The target was the bacterial [ribosomal protein bS18]-alanine N-acetyltransferase.

Target sequence: MNTEFWKAGDRTSTVLSVTDLQTDFAMRRMRPSDLDVVVQNEALAVAEHPWNKRVFIDCLRAGYQCWVLGNNDRLIGHGVMSVAIGESHLLTLCVHPDYQRAGHGRRILQFLLERAQREEAEVCYLEVRSSNETAKSLYRSMGFLPIGERKNYYPSEHGREDAIIMSRQLP

Starting minibinder sequence: MSKKSPQELEFEYNNLKKEIEDLLKGIKDKKEKKKEYKKLTKADKGDMKKINEKLTKFVEELKKKQ

A model of the two together, with the target as the first chain:
Amino acid sequence: MNTEFWKAGDRTSTVLSVTDLQTDFAMRRMRPSDLDVVVQNEALAVAEHPWNKRVFIDCLRAGYQCWVLGNNDRLIGHGVMSVAIGESHLLTLCVHPDYQRAGHGRRILQFLLERAQREEAEVCYLEVRSSNETAKSLYRSMGFLPIGERKNYYPSEHGREDAIIMSRQLP
Amino acid sequence: MSKKSPQELEFEYNNLKKEIEDLLKGIKDKKEKKKEYKKLTKADKGDMKKINEKLTKFVEELKKKQ
């Protein structure tokens, strides 16, 4: 599943949006009416094989934890987590490129982990591209540790790339 | 489609887990069946296709107890 952040790098689009971007963002449940924006943000933030609308519809129907971060004006991020039988699995975590490197990804993931704990999950799993050092650093800082890999898990420009499987225990 | 991608297998696995959790709410011997579930997922570590095949059969078994 797509758990990668887009690296913000040389972002210069902040002039008009900075004041708007830093106020009053809150987590709320994802709704079907959000999906055009969610898919657009997914496509902007995920370099290869972003989720399409059908995948998000399926997640909503399956009863997964599907949440967005935003305000009345815009959605700036989203996350989807499966929770079942004492286990949780982060399936996608996405922050709009203009809002990356400002703590929003950590905020979304922390929120989802707290939801998983309320549903009595004892562990959270995720996959991340072996090359995605920024995402791996975030996950490690939040207590995730590598536990294995899946060979050729992710499509890439010139074939396929391995996934690192990471997990975190939930008290 | 010729075969399922690793991501499709992972998504299928998560859906099966969710379905099993719901089915377990409706049966008397849920502790015993949860124990069976854990054995199934341990037996084929690293082979998601094999795990999913066994969990699909387990779902069918639980449905018969409804």
């Amino acid at each position: 599943m797509n758990t990668e952040f887009w690296k913000a790098g040389d972002r210069t689009s902040t002039v008009l949006s900075v004041t708007d971007l830093q106020t009053d963002f809150a987590m709320r449940r994802m709704r079907p009416s959000d999906l055009d924006v969610v898919v657009q943000n997914e496509a902007l933030a995920v370099a290869e094989h972003p989720w399409n609308k059908r995948v998000f519809i399926d997640c909503l129907r399956a009863g997964y934890q599907c949440w967005v971060l935003g305000n009345n004006d815009r959605l700036i991020g989203h996350g989807v987590m499966s929770v079942a039988i004492g286990e949780s699995h982060l399936l996608t975590l996405c922050v709009h490129p203009d809002y990356q490197r400002a703590g929003h990804g950590r905020r979304i993931l922390q929120f989802l982990l707290e939801r998983a704990q309320r549903e009595e999950a004892e562990v959270c799993y995720l996959e991340v591209r072996s090359s995605n050092e920024t995402a791996k650093s975030l996950y490690r800082s939040m207590g995730f540790l590598p536990i294995g890999e899946r060979k050729n898990y992710y499509p890439s420009e010139h074939g396929r790339e391995d996934a690192i499987i990471m997990s975190r225990q939930l008290p | 489609m010729s075969k399922k991608s690793p991501q499709e297998l992972e998504f299928e696995y998560n859906n099966l887990k969710k379905e099993i959790e719901d089915l377990l709410k409706g049966i008397k011997d849920k502790k015993e069946k949860k124990k069976e579930y854990k054995k199934l997922t341990k037996a084929d570590k690293g082979d998601m296709k094999k795990i999913n095949e066994k969990l699909t059969k387990f779902v069918e078994e639980l449905k018969k107890k409804q």

All structures and outcomes described here were predicted by computation, not measured.

In the first trial, the binder variant P6Y/N14H/K18N was predicted to lose much of the starting affinity. Binder P6 had rested against target Y153, and binder N14 against target S82 and H89, while binder K18 had only grazed the surface. The variant could not be placed reliably, so no single edit could be blamed.

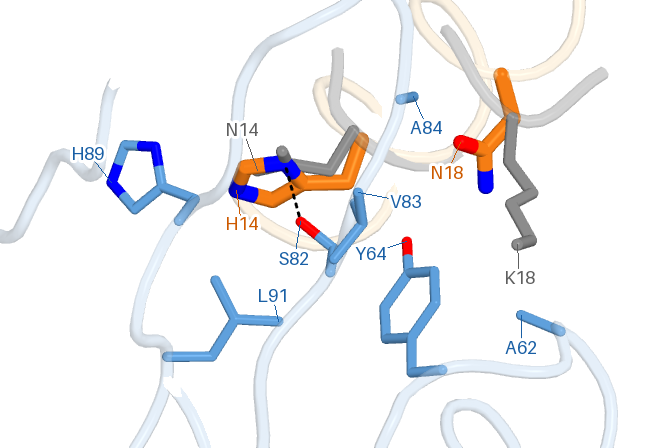
N14H and K18N near target Y64, S82, A84 and H89, with old side chains gray, new ones orange and target residues blue. Each close-up shows one of several predicted models, with close polar atoms joined by dashes; the discussion ignores those that don't recur across predictions.

The G46N variant was compared with the starting design, and its predicted binding was judged better. The loop glycine had made no lasting contact, whereas asparagine brushed target R150, and binder M48 now settled against that arginine. The benefit may have been indirect, through the positioning of the adjoining helix. G46N was carried forward.

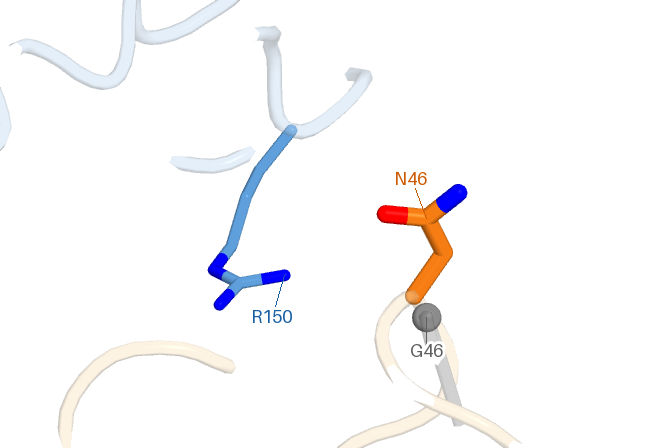
G46N beside target R150.

With F11L/Y37F/T41R, the target was expected to be held more tightly. On the binder's first helix, L11 met target V55, where phenylalanine had met C59 and Y64. On the second, F37 stayed against target I85 but lacked the hydroxyl that had bonded to target E87, and R41 supplied that carboxylate with a salt bridge. The contributions could not be separated, and all three edits were kept.

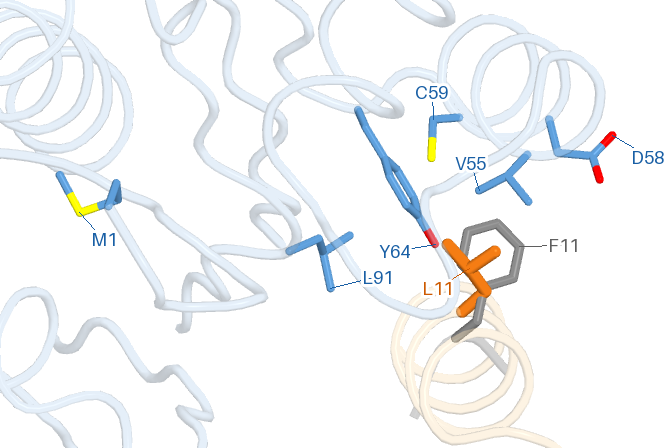
F11L among target V55, C59, Y64 and L91.

Here K34I sharply lowered predicted binding. The lysine, on the binder's second helix, had only skimmed target I85, and the variant found no dependable binding position. So small a contact did not explain so large a loss.

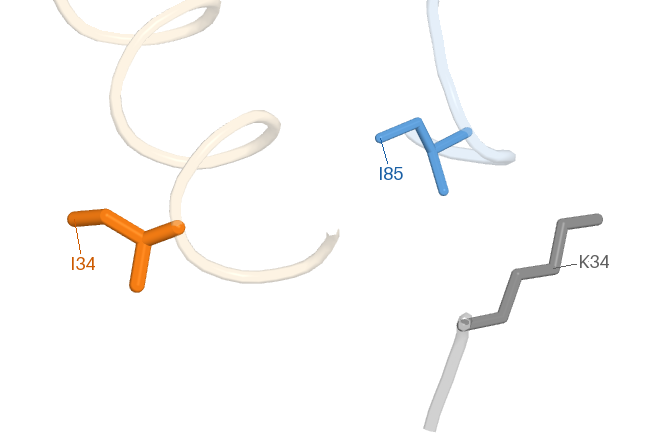
K34I near target I85, with the variant laid onto the earlier design's pose.

For E21V, the computed strength of binding shrank greatly. The first-helix glutamate had lain against target A84 and hydrogen-bonded to the backbone of target I85. A valine side chain cannot make that bond, which may be why no convincing complex emerged.

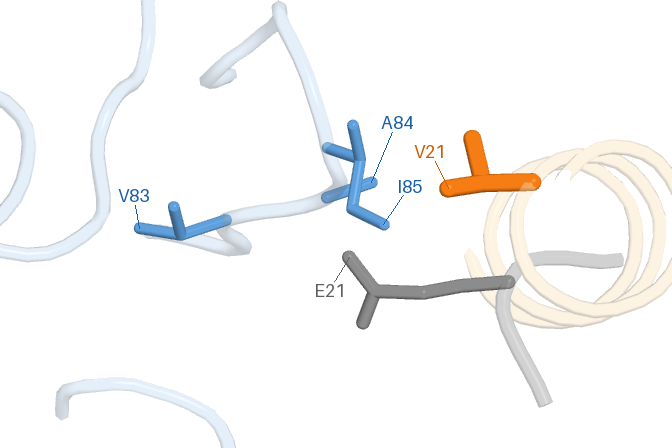
E21V beside target V83, A84 and I85.

When it came to L11V/R41M, modelled binding got far worse. Binder position 11 exchanged its packing against target V55 for a backbone hydrogen bond to target Y64. The neutral M41 lost the salt bridge to target E87 and found no steady partner, a plausible cost, although neither edit was tested alone.

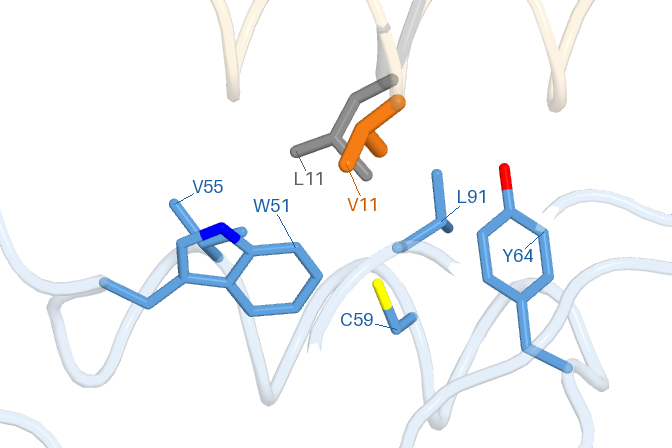
L11V among target W51, V55, C59 and Y64.

The P6I variant was predicted to lose affinity. Near the start of the binder's first helix, proline had fitted against target Y153, Y154 and P155, but isoleucine reached only the tyrosines. Binder E10 and M48 also lost their packing against target H89 and R150, respectively, suggesting that the compact ring helped seat the binder.

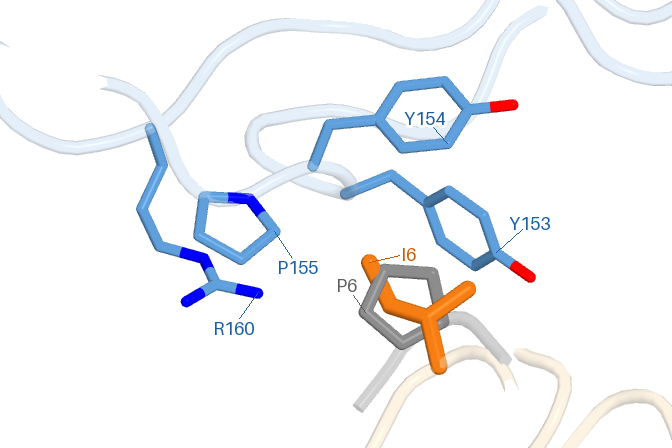
P6I beside target Y153, Y154 and P155.

Set against the best design so far, N15W/K18M was judged far worse in predicted binding. Binder W15 spread over target D58, A62 and Y64 but gave up asparagine's side-chain hydrogen bond to Y64. Binder M18 touched target Y64 and A84 instead of A62 and Y64. Binder P6 meanwhile left target Y154 and P155, so the added bulk may have displaced the helix.

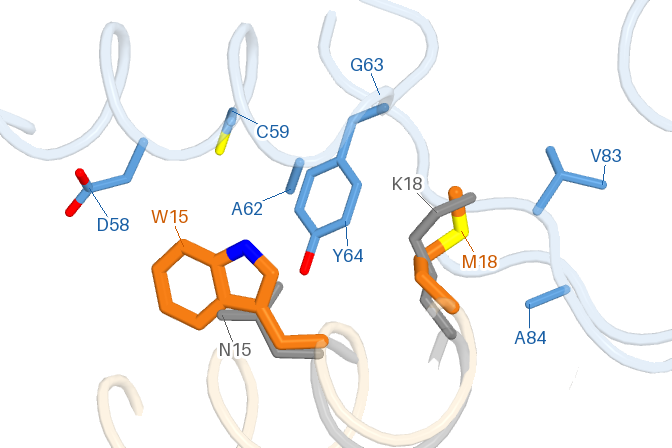
N15W and K18M near target D58, A62, Y64 and A84.

Had K34A been adopted, the target would have been held more weakly, according to the prediction. Alanine, like lysine, scarcely reached target I85, while binder K45 lost its backbone hydrogen bond to target R150. Both replacements of binder K34 had thus fared poorly, for reasons its direct contacts left unclear.

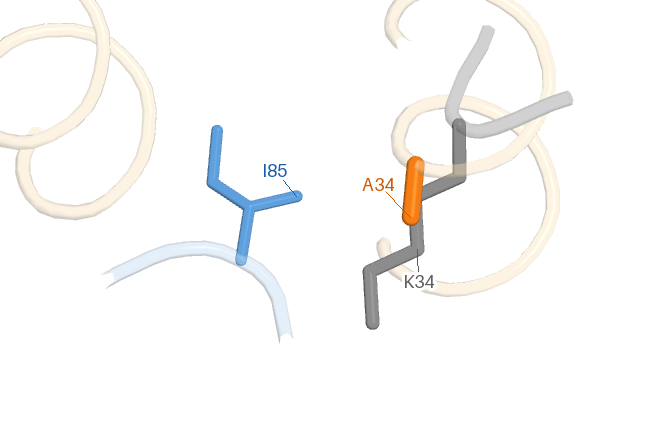
K34A beside target I85.

L11S lowered computed binding steeply. Leucine had leaned on target V55, whereas the small, polar serine merely grazed target Y64. Binder P6 again lost target Y154 and P155, and binder Q7 switched its hydrogen bond from the backbone of target H49 to that of Y153. A nonpolar side chain here seemed to help align the helix.

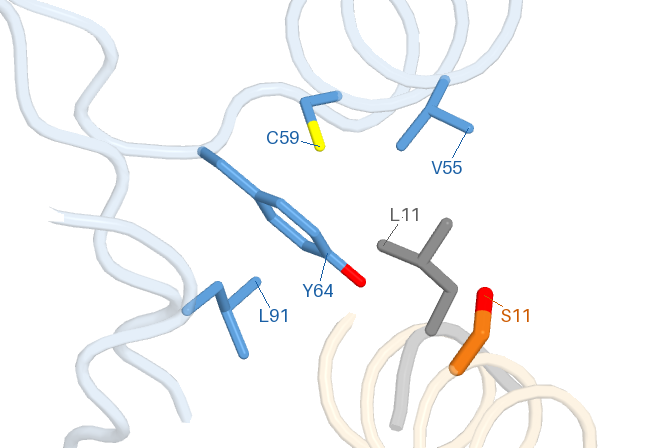
L11S among target V55, C59, Y64 and L91.

For F37W/R41D/M48E, predicted binding strength fell a long way, and no reliable arrangement was found. Binder F37 had covered target I85 and E87, binder R41 had paired with E87, and binder M48 had lain along target R150. Aspartate at position 41 may have repelled the former partner, though the bulkier tryptophan or the new glutamate could also have contributed.

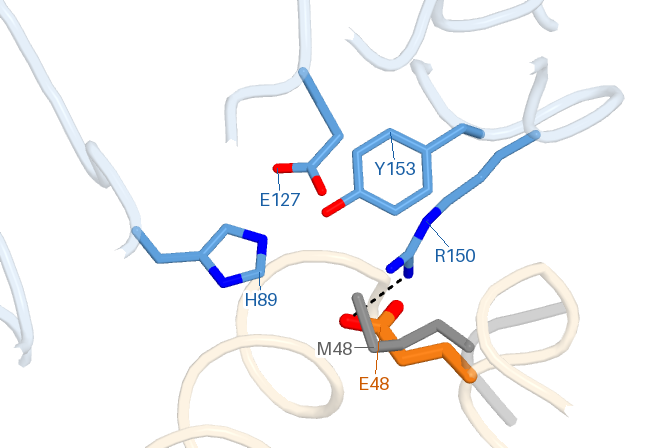
M48E near target H89, E127, R150 and Y153.

With L11V/K45I, modelled binding got better. Binder V11 again traded contact with target V55 for a backbone hydrogen bond to target Y64. In the binder's loop, I45 lost lysine's bond to the backbone of target I147 but kept its own backbone bond to target R150, and binder N46 gained one to the backbone of target E149. Both edits were carried forward. Since valine was acceptable here, R41M became the likelier cause of the loss with L11V/R41M.

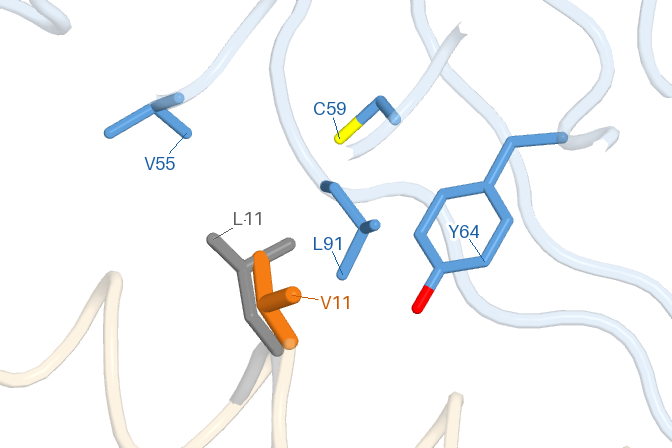
L11V near target V55, C59, Y64 and L91.

The N14A/M48A variant was predicted to keep about the affinity of the best design so far. Binder A14 gave up asparagine's hydrogen bonds to target S82 and H89, but touched target Y64 and L91 and bonded to Y64 through its backbone. Binder A48 still reached target R150 and also met Y153. The new contacts may have offset the lost ones, and the edits were not retained.

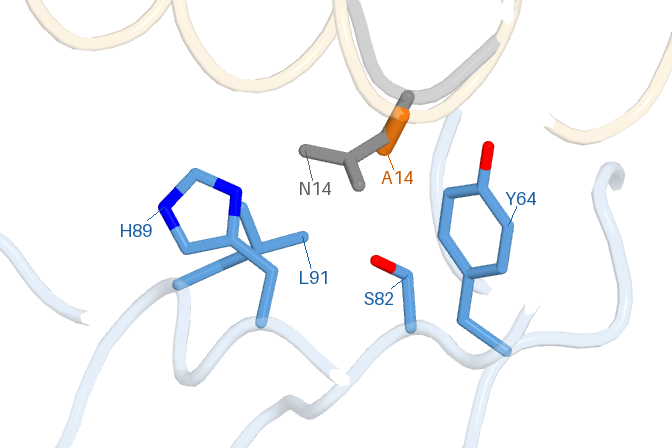
N14A among target Y64, S82, H89 and L91.

M48A alone was judged roughly equivalent in computed binding and was not kept. Alanine preserved the contact between the binder's third helix and target R150, suggesting that methionine's length was dispensable.

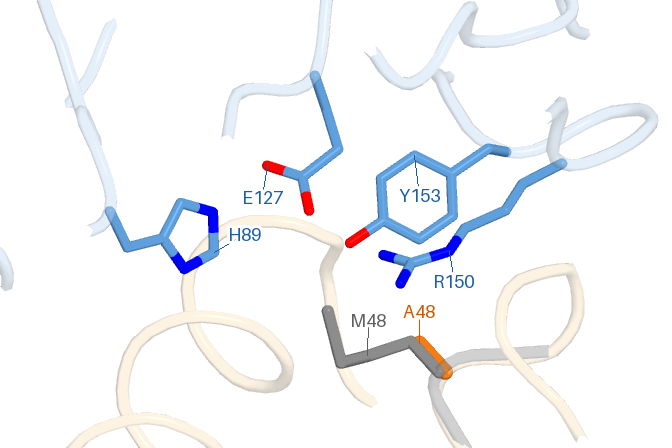
M48A near target H89, E127, R150 and Y153.

With E10L/V11L/M48A, the target was expected to be held about as tightly. Binder L10 removed a negative charge near target E127 and added packing against target L91, but sacrificed a hydrogen bond to target Y153, perhaps an even exchange. Binder L11 made only glancing contacts in place of valine's backbone bond, and A48 stayed against target R150. None was adopted.

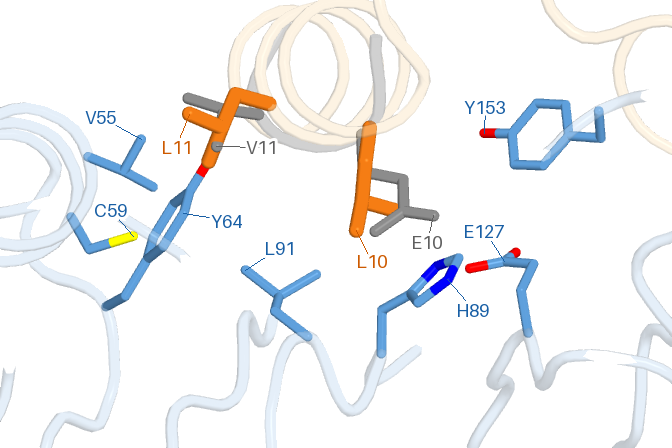
E10L and V11L near target Y64, H89, L91, E127 and Y153.

Here N14A/M48A/E61K kept predicted binding about steady and was set aside. Binder A14 again relied on target Y64 rather than S82 and H89, while binder A48 remained against target R150. Position 61, on the binder's third helix, had no stable target contact with either charge.

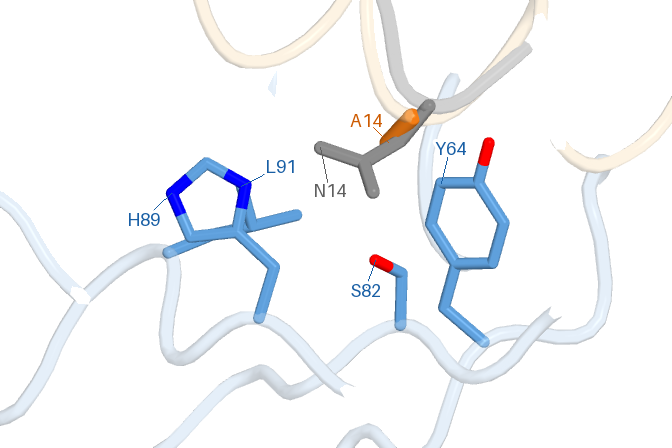
N14A beside target Y64, S82, H89 and L91.

For E10L/N14A/K17S, the modelled strength of binding persisted. Binder L10 and A14 replaced side-chain hydrogen bonds with nonpolar contact to target L91. Binder S17 lost lysine's salt bridge to target E87 and only brushed A84 and I85, so that bridge appeared dispensable in this combination. The best design so far stood.

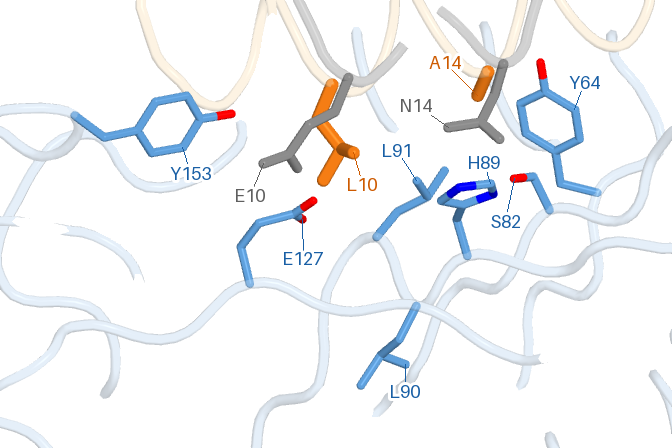
E10L and N14A among target Y64, S82, H89, L91 and Y153.

As for P6V, predicted binding got worse. Like isoleucine, valine kept target Y153 and Y154 but missed P155, and binder E10 again lost its packing against target H89. The repetition suggested that proline's shape mattered more than hydrophobicity alone.

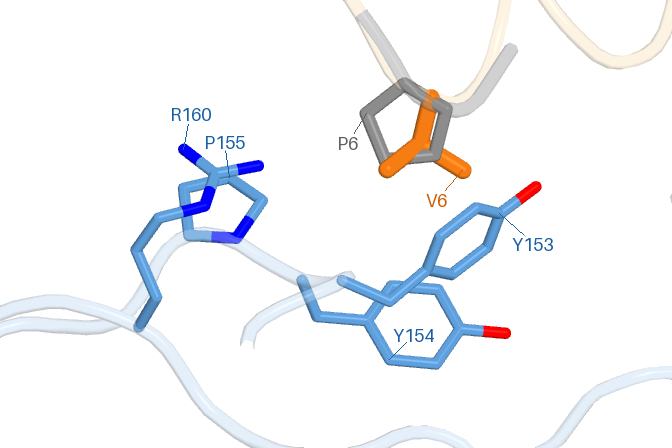
P6V beside target Y153, Y154 and P155.

The best design overall carried F11V/Y37F/T41R/K45I/G46N. It was predicted to bind far better than the starting design, with a confidently modelled interface.

Final sequence: MSKKSPQELEVEYNNLKKEIEDLLKGIKDKKEKKKEFKKLRKADINDMKKINEKLTKFVEELKKKQ

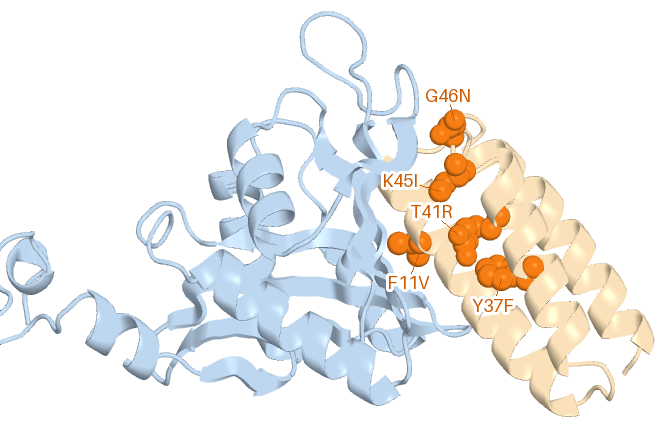
The whole final complex, with the target pale blue, the binder pale orange and side chains that differ from the start as orange spheres.

The predictions favored a binder whose first helix ran from the target's Y153–P155 loop, past Y64, to A84 and I85. Along that helix they preferred proline at position 6, a modest aliphatic side chain such as valine or leucine at 11, and glutamate at 21 to bond with the target backbone. Binder N15 and K18, both against target Y64, were best left together as they were. On the second helix, the favored set was lysine at 34, phenylalanine at 37 against target I85, and arginine at 41 to pair with target E87. In the following binder loop, I45 and N46 made hydrogen bonds to target R150 and E149, although of all the retained edits only G46N was tested alone.

Binder position 48 accepted alanine, and positions 10, 14, 17 and 61 tolerated the combinations tried, without gain. The changes to avoid were branched replacements for P6, serine at 11, valine at 21, and isoleucine or alanine at 34, along with combinations that put large nonpolar groups at 15 and 18 or removed the positive charge at 41.